Nanobody variants against a heme oxygenase

The target was the biliverdin-producing heme oxygenase from Rhodospirillaceae.

Target sequence: MTVHPDLTASSAAGDEAALSTPDDADRAGGDPVLMARLRAATRDVHDALHEHHALGDLLAPSLGARRYRHILECFDGFLAAAEREVLVPADGWFAANGFHRVSRRYDLARDLTDLREAGAAPPPEPAPERPPGGLGVAPGEGAALGVLYVVEGSRLGGRGLARHLGRALPRSSAMATRFLGSPGVDIGAHWRQVGALINTLGRDPARADAAVGAACAAFSALTAWFDEAP

Starting nanobody, numbered sequentially along the chain: QVQLVESGGGLVQPGGSLRLSCAASGFTVSTHAMTWVRQAPGKGPEWIATIFKDGHINYADSTKGRFTISRDNAKNTLYLQMTSLKPEDTALYYCARGSGLQLDLGGFKYRGPGTQVTVSS

All structures and binding outcomes here were computed, not measured.

Introducing Asp104→Phe into the binder's CDR3 loop raised its predicted affinity for the target. The aspartate had only grazed the target's Leu59. With the binder slightly or more broadly repositioned, the phenylalanine lay against Leu59, Gly160, Leu161 and His164, a largely nonpolar patch that probably suited a ring better than a charge. This design became the parent sequence.

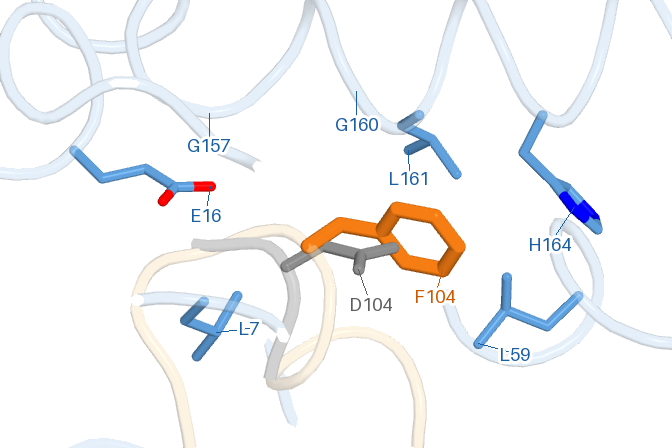
Asp104→Phe, with the old side chain in gray, the new one in orange and target residues, including Leu59, Gly160, Leu161 and His164, in blue. Each close-up shows one of several predicted models, with close polar atoms joined by dashes; a bond that most other predictions lack is treated as absent in the text.

Once Gln102→Leu was made in CDR3, the modelled interaction was badly undermined. Glutamine had brushed the target's His50, and leucine only brushed His50 and Leu7. The binder shifted, and its Leu101 gained a contact with target Leu58. These contacts did not explain so large a loss, and Gln102 stayed.

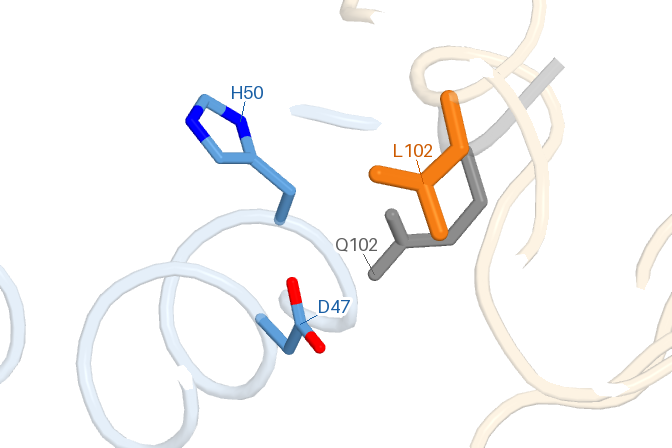
Gln102→Leu beside target Asp47 and His50.

The Phe104→Ile variant's predicted affinity seemed about the same as that of the parent sequence. In an adjusted pose, isoleucine still met the target's Leu59, Leu161 and His164, trading Gly160 for Leu7. The patch apparently needed nonpolar bulk more than aromaticity. Phe104 was retained.

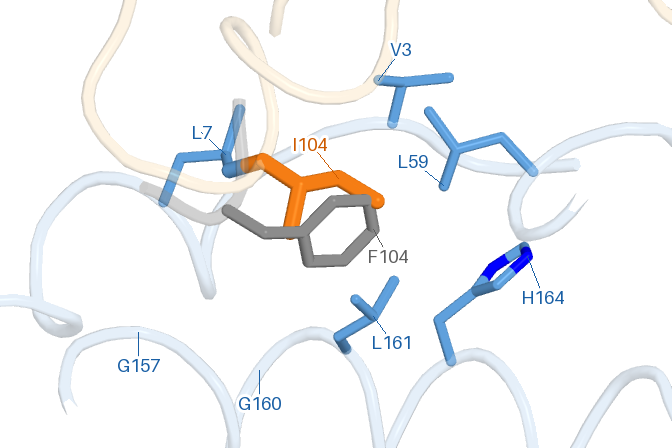
Phe104→Ile among target Leu7, Leu59, Gly160, Leu161 and His164.

Putting Leu101→Arg into CDR3 sharply lowered the expected affinity. Leucine had nestled among the target's Leu55, Leu59 and Leu161, whereas the arginine design could not be placed reliably. A long, charged side chain was presumably a poor partner for a cluster of leucines, and the swap was dropped.

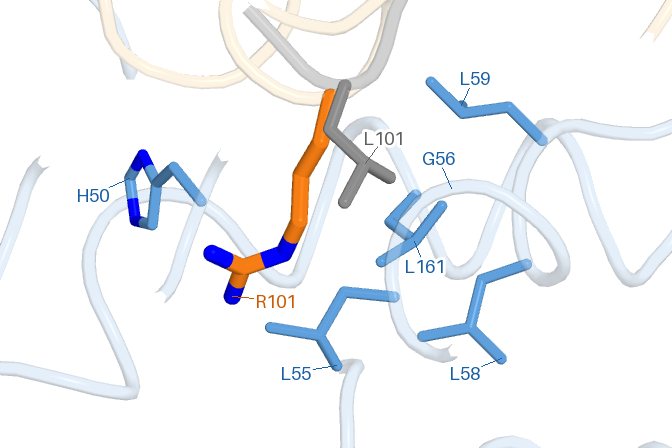
Leu101→Arg with target Leu55, Leu59 and Leu161.

With Gly106→Asp in CDR3, the computed interaction was roughly preserved. Glycine had skimmed the target's Leu7, and aspartate found no lasting partner as the binder shifted. The position seemed to contribute little, and the parent sequence was unchanged.

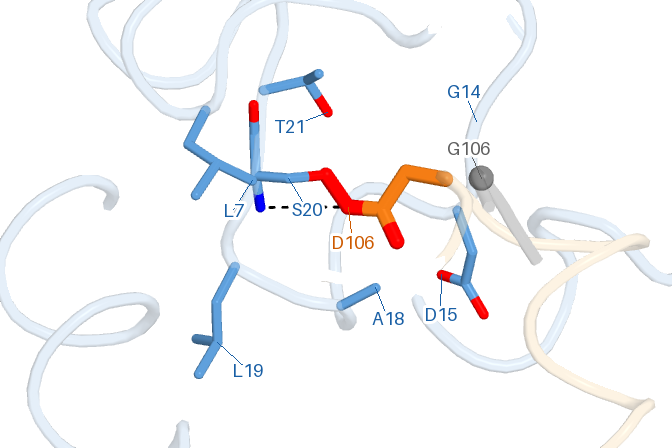
Gly106→Asp with target Leu7, Gly14, Asp15 and Ala18.

The Phe52→Leu variant, altered in CDR2, appeared to have far lower predicted affinity than the parent sequence. The ring had rested across the target's Glu51, His52, His53 and Gly56, and with leucine no dependable binding arrangement emerged. Being nonpolar was evidently not enough here, perhaps because this stretch called for a broad, flat face. Phe52 stayed.

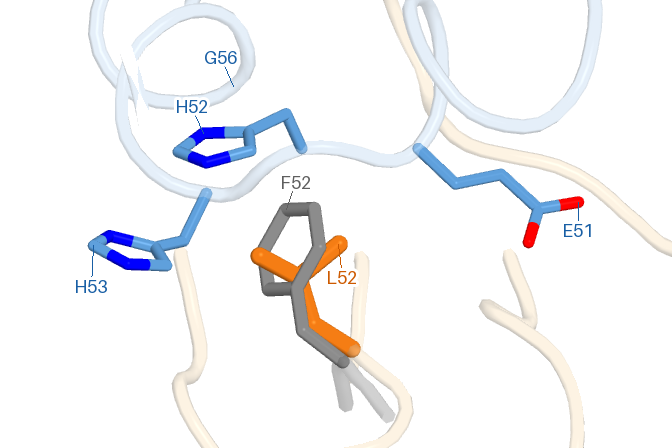
Phe52→Leu with target Glu51, His52, His53 and Gly56.

Introducing Phe104→Ser lowered the binder's modelled affinity. Where phenylalanine had spanned the target's Leu59, Gly160, Leu161 and His164, serine hardly reached Leu59. The binder moved, taking its Lys109 away from the similarly charged target Arg43, but any relief probably could not make up for uncovering the patch. The design was set aside.

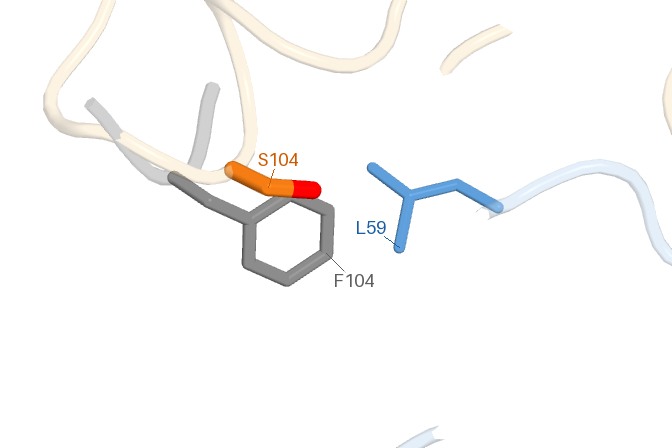
Phe104→Ser near target Leu59, with the old binder laid onto the new pose.

Once Tyr110→Asp was made in CDR3, the predicted interaction was strengthened. Neither residue held a steady contact with the target, so the effect was probably indirect. Elsewhere, the binder's Lys109 gained a salt bridge to target Asp47, and its framework Trp47 regained a contact with target Pro61 seen in the starting design. The new aspartate may have helped orient the neighboring lysine. This design became the parent sequence, carrying Phe104 and Asp110.

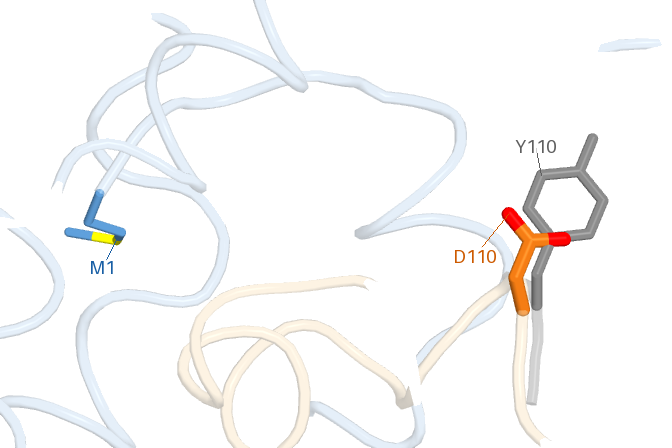
Tyr110→Asp with target Met1.

For the Leu101→Tyr variant, computed affinity looked far lower than for the parent sequence. Tyrosine touched the target's His50 and Leu59 but gave up leucine's contacts with Leu55 and Leu161. Its rigid, hydroxyl-tipped ring likely fitted the leucine cluster poorly, and the swap was not kept.

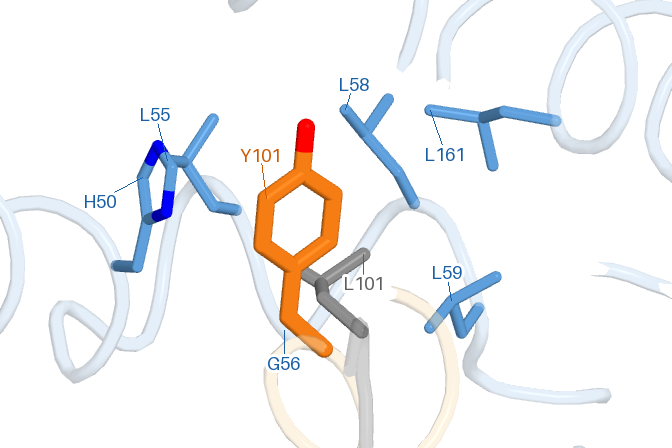
Leu101→Tyr with target His50, Leu55, Leu59 and Leu161.

Bringing Leu101→Gln into the binder greatly reduced its predicted affinity. Glutamine stayed against target Leu59 and hydrogen-bonded to the backbone of His50, while in the altered pose binder Asn58 bonded to the backbone of target Gly56. Yet target Leu55 and Leu161 were again out of contact, suggesting that new hydrogen bonds could not replace a snug nonpolar fit. Leu101 remained.

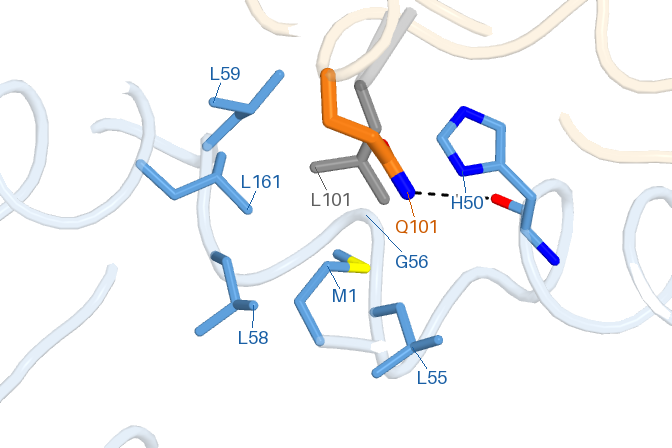
Leu101→Gln with target His50, Leu55, Gly56, Leu59 and Leu161.

After Gly98→Tyr was made in CDR3, the modelled interaction was severely weakened. Glycine had made only glancing contact with the target's Glu51, and the tyrosine design had no trustworthy placement. The ring may have lacked room, or the loop may have needed glycine's flexibility, but the contacts could not say which. The swap was discarded.

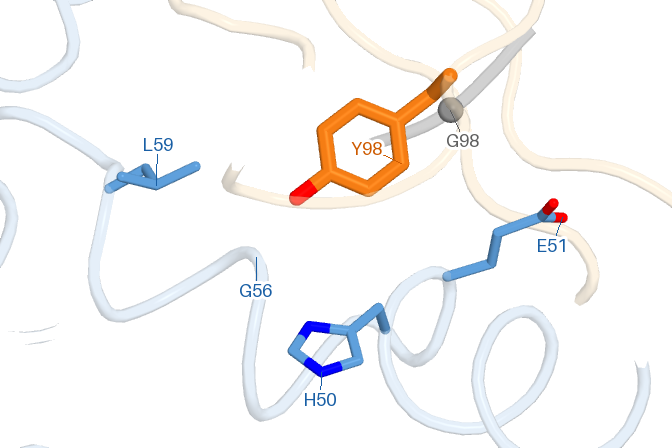
Gly98→Tyr with target His50, Glu51, Gly56 and Leu59.

The Phe104→Pro variant's expected affinity seemed far below that of the parent sequence. Proline left the target's Leu59 and Leu161 patch and merely grazed Glu16. As the binder moved, its Leu105 lost target His50, and its Lys109 lost the salt bridge to Asp47 along with the unfavorable approach to Arg43. Proline's constrained backbone may have reshaped the loop, and the design went no further.

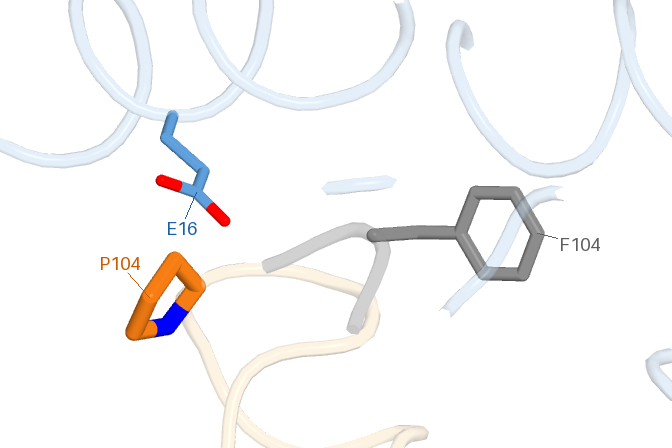
Phe104→Pro near target Glu16, with the old binder laid onto the new pose.

Introducing Gly100→Asn into CDR3 raised the computed affinity. Glycine had just brushed the target's Leu59, whereas asparagine sat against Gly56 and hydrogen-bonded to its backbone. The pose adjusted so that binder Leu101 and Gln102 leaned on target His50, while Leu105 let go of it. Having no side chain, Gly56 plausibly left its backbone easy for a small amide to reach. Asn100 joined the parent sequence.

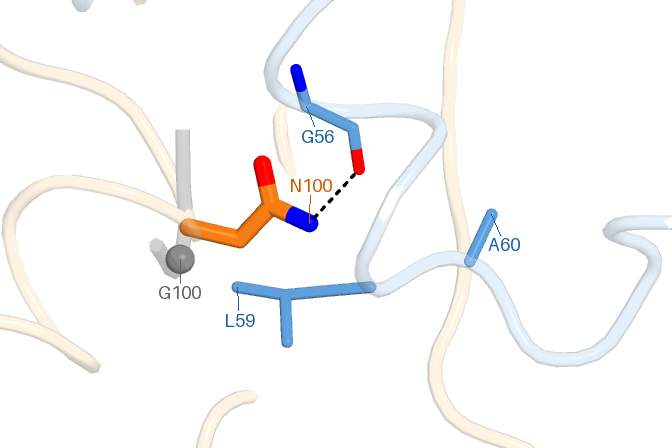
Gly100→Asn beside target Gly56, Leu59 and Ala60.

Once Lys109→Asn was made in CDR3, the predicted interaction stayed about level with that of the parent sequence. Lysine had paired with the target's Asp47 while sitting close to the positive Arg43. In a shifted pose, asparagine engaged neither, so the lost attraction and lost repulsion may have cancelled. Lys109 was kept.

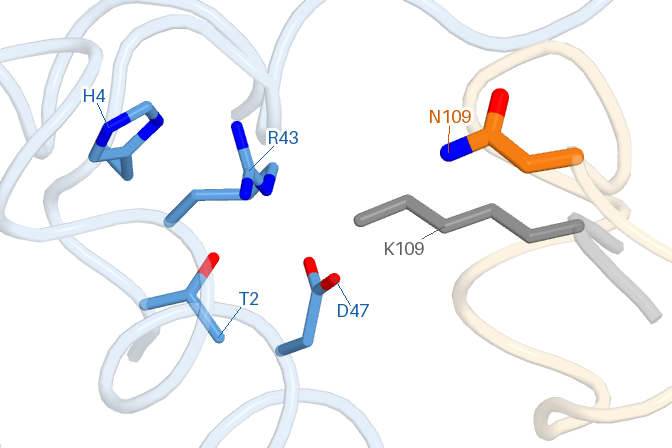
Lys109→Asn with target Arg43 and Asp47.

The Asn58→Lys variant, changed in CDR2, seemed to have lower modelled affinity than the parent sequence. Asparagine had hydrogen-bonded to the target's Asp57 and touched Ala60. Lysine formed a salt bridge with Asp57 and lay along His53, Gly56 and Asp57, but the binder's His56 lost its own hydrogen bond to Asp57. The longer side chain apparently disturbed a polar network worth more than the charge pair, and Asn58 stayed.

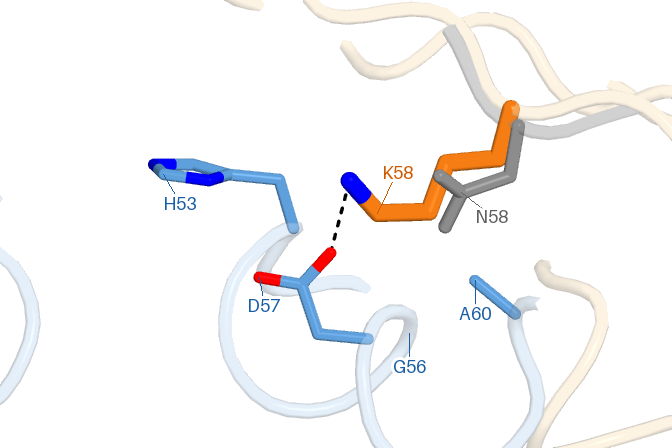
Asn58→Lys with target His53, Gly56, Asp57 and Ala60.

Putting Phe104→Gly into the binder steeply lowered its predicted affinity. The ring's contacts with target Leu59, Gly160, Leu161 and His164 vanished, and in the new pose glycine made a backbone-to-backbone hydrogen bond with target Thr8. An uncovered patch, perhaps with a floppier loop, was the likely cost. The swap was dropped.

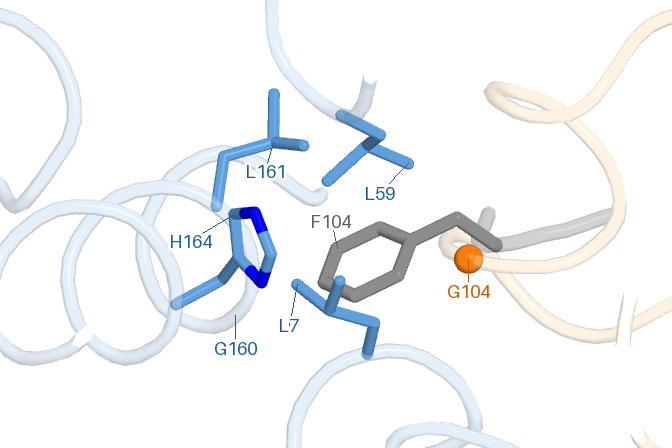
Phe104→Gly with target Leu59, Gly160, Leu161 and His164.

The best design overall combined Gly100→Asn, Asp104→Phe and Tyr110→Asp. It was predicted to bind far better than the starting nanobody, with a confidently modelled interface.

Final sequence: QVQLVESGGGLVQPGGSLRLSCAASGFTVSTHAMTWVRQAPGKGPEWIATIFKDGHINYADSTKGRFTISRDNAKNTLYLQMTSLKPEDTALYYCARGSNLQLFLGGFKDRGPGTQVTVSS

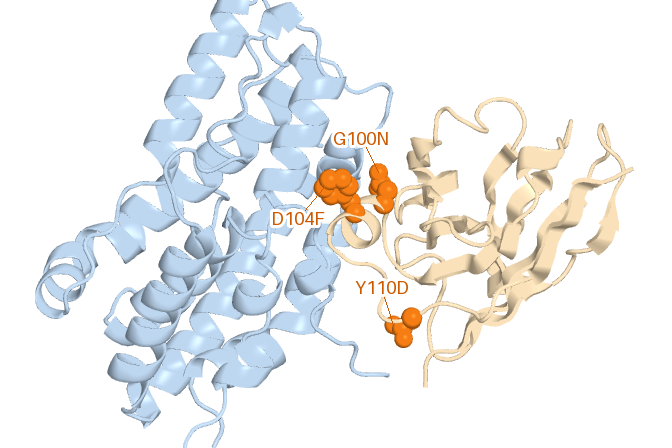
The whole final complex, with the target in pale blue, the binder in pale orange and side chains that differ from the start as orange spheres.

Against this target, the predictions favored well-fitted nonpolar side chains at binder positions 52, 101 and 104. Position 52 wanted phenylalanine across the target's Glu51 to His53 and Gly56. Position 101 wanted leucine among target Leu55, Leu59 and Leu161. Position 104 wanted phenylalanine or isoleucine over target Leu59, Leu161 and His164.

Around these anchors, the predictions favored compact polar residues: binder Asn100 at the backbone of target Gly56, and binder Asn58 and His56 at target Asp57. They also preferred glutamine at 102, glycine at 98 and aspartate at 110, for less certain reasons. Binder His32 and Ala33 hydrogen-bonded to target Glu51, and binder Asp54 to target His53, but these were never varied. Positions 106 and 109 each tolerated the swap tried there.

The changes to avoid, as modelled, were arginine, glutamine or tyrosine at 101, small or polar residues or proline at 104, leucine at 52 or 102, tyrosine at 98 and lysine at 58. An added hydrogen bond or salt bridge did not pay when it cost a nonpolar anchor or disturbed the bonding around target Asp57.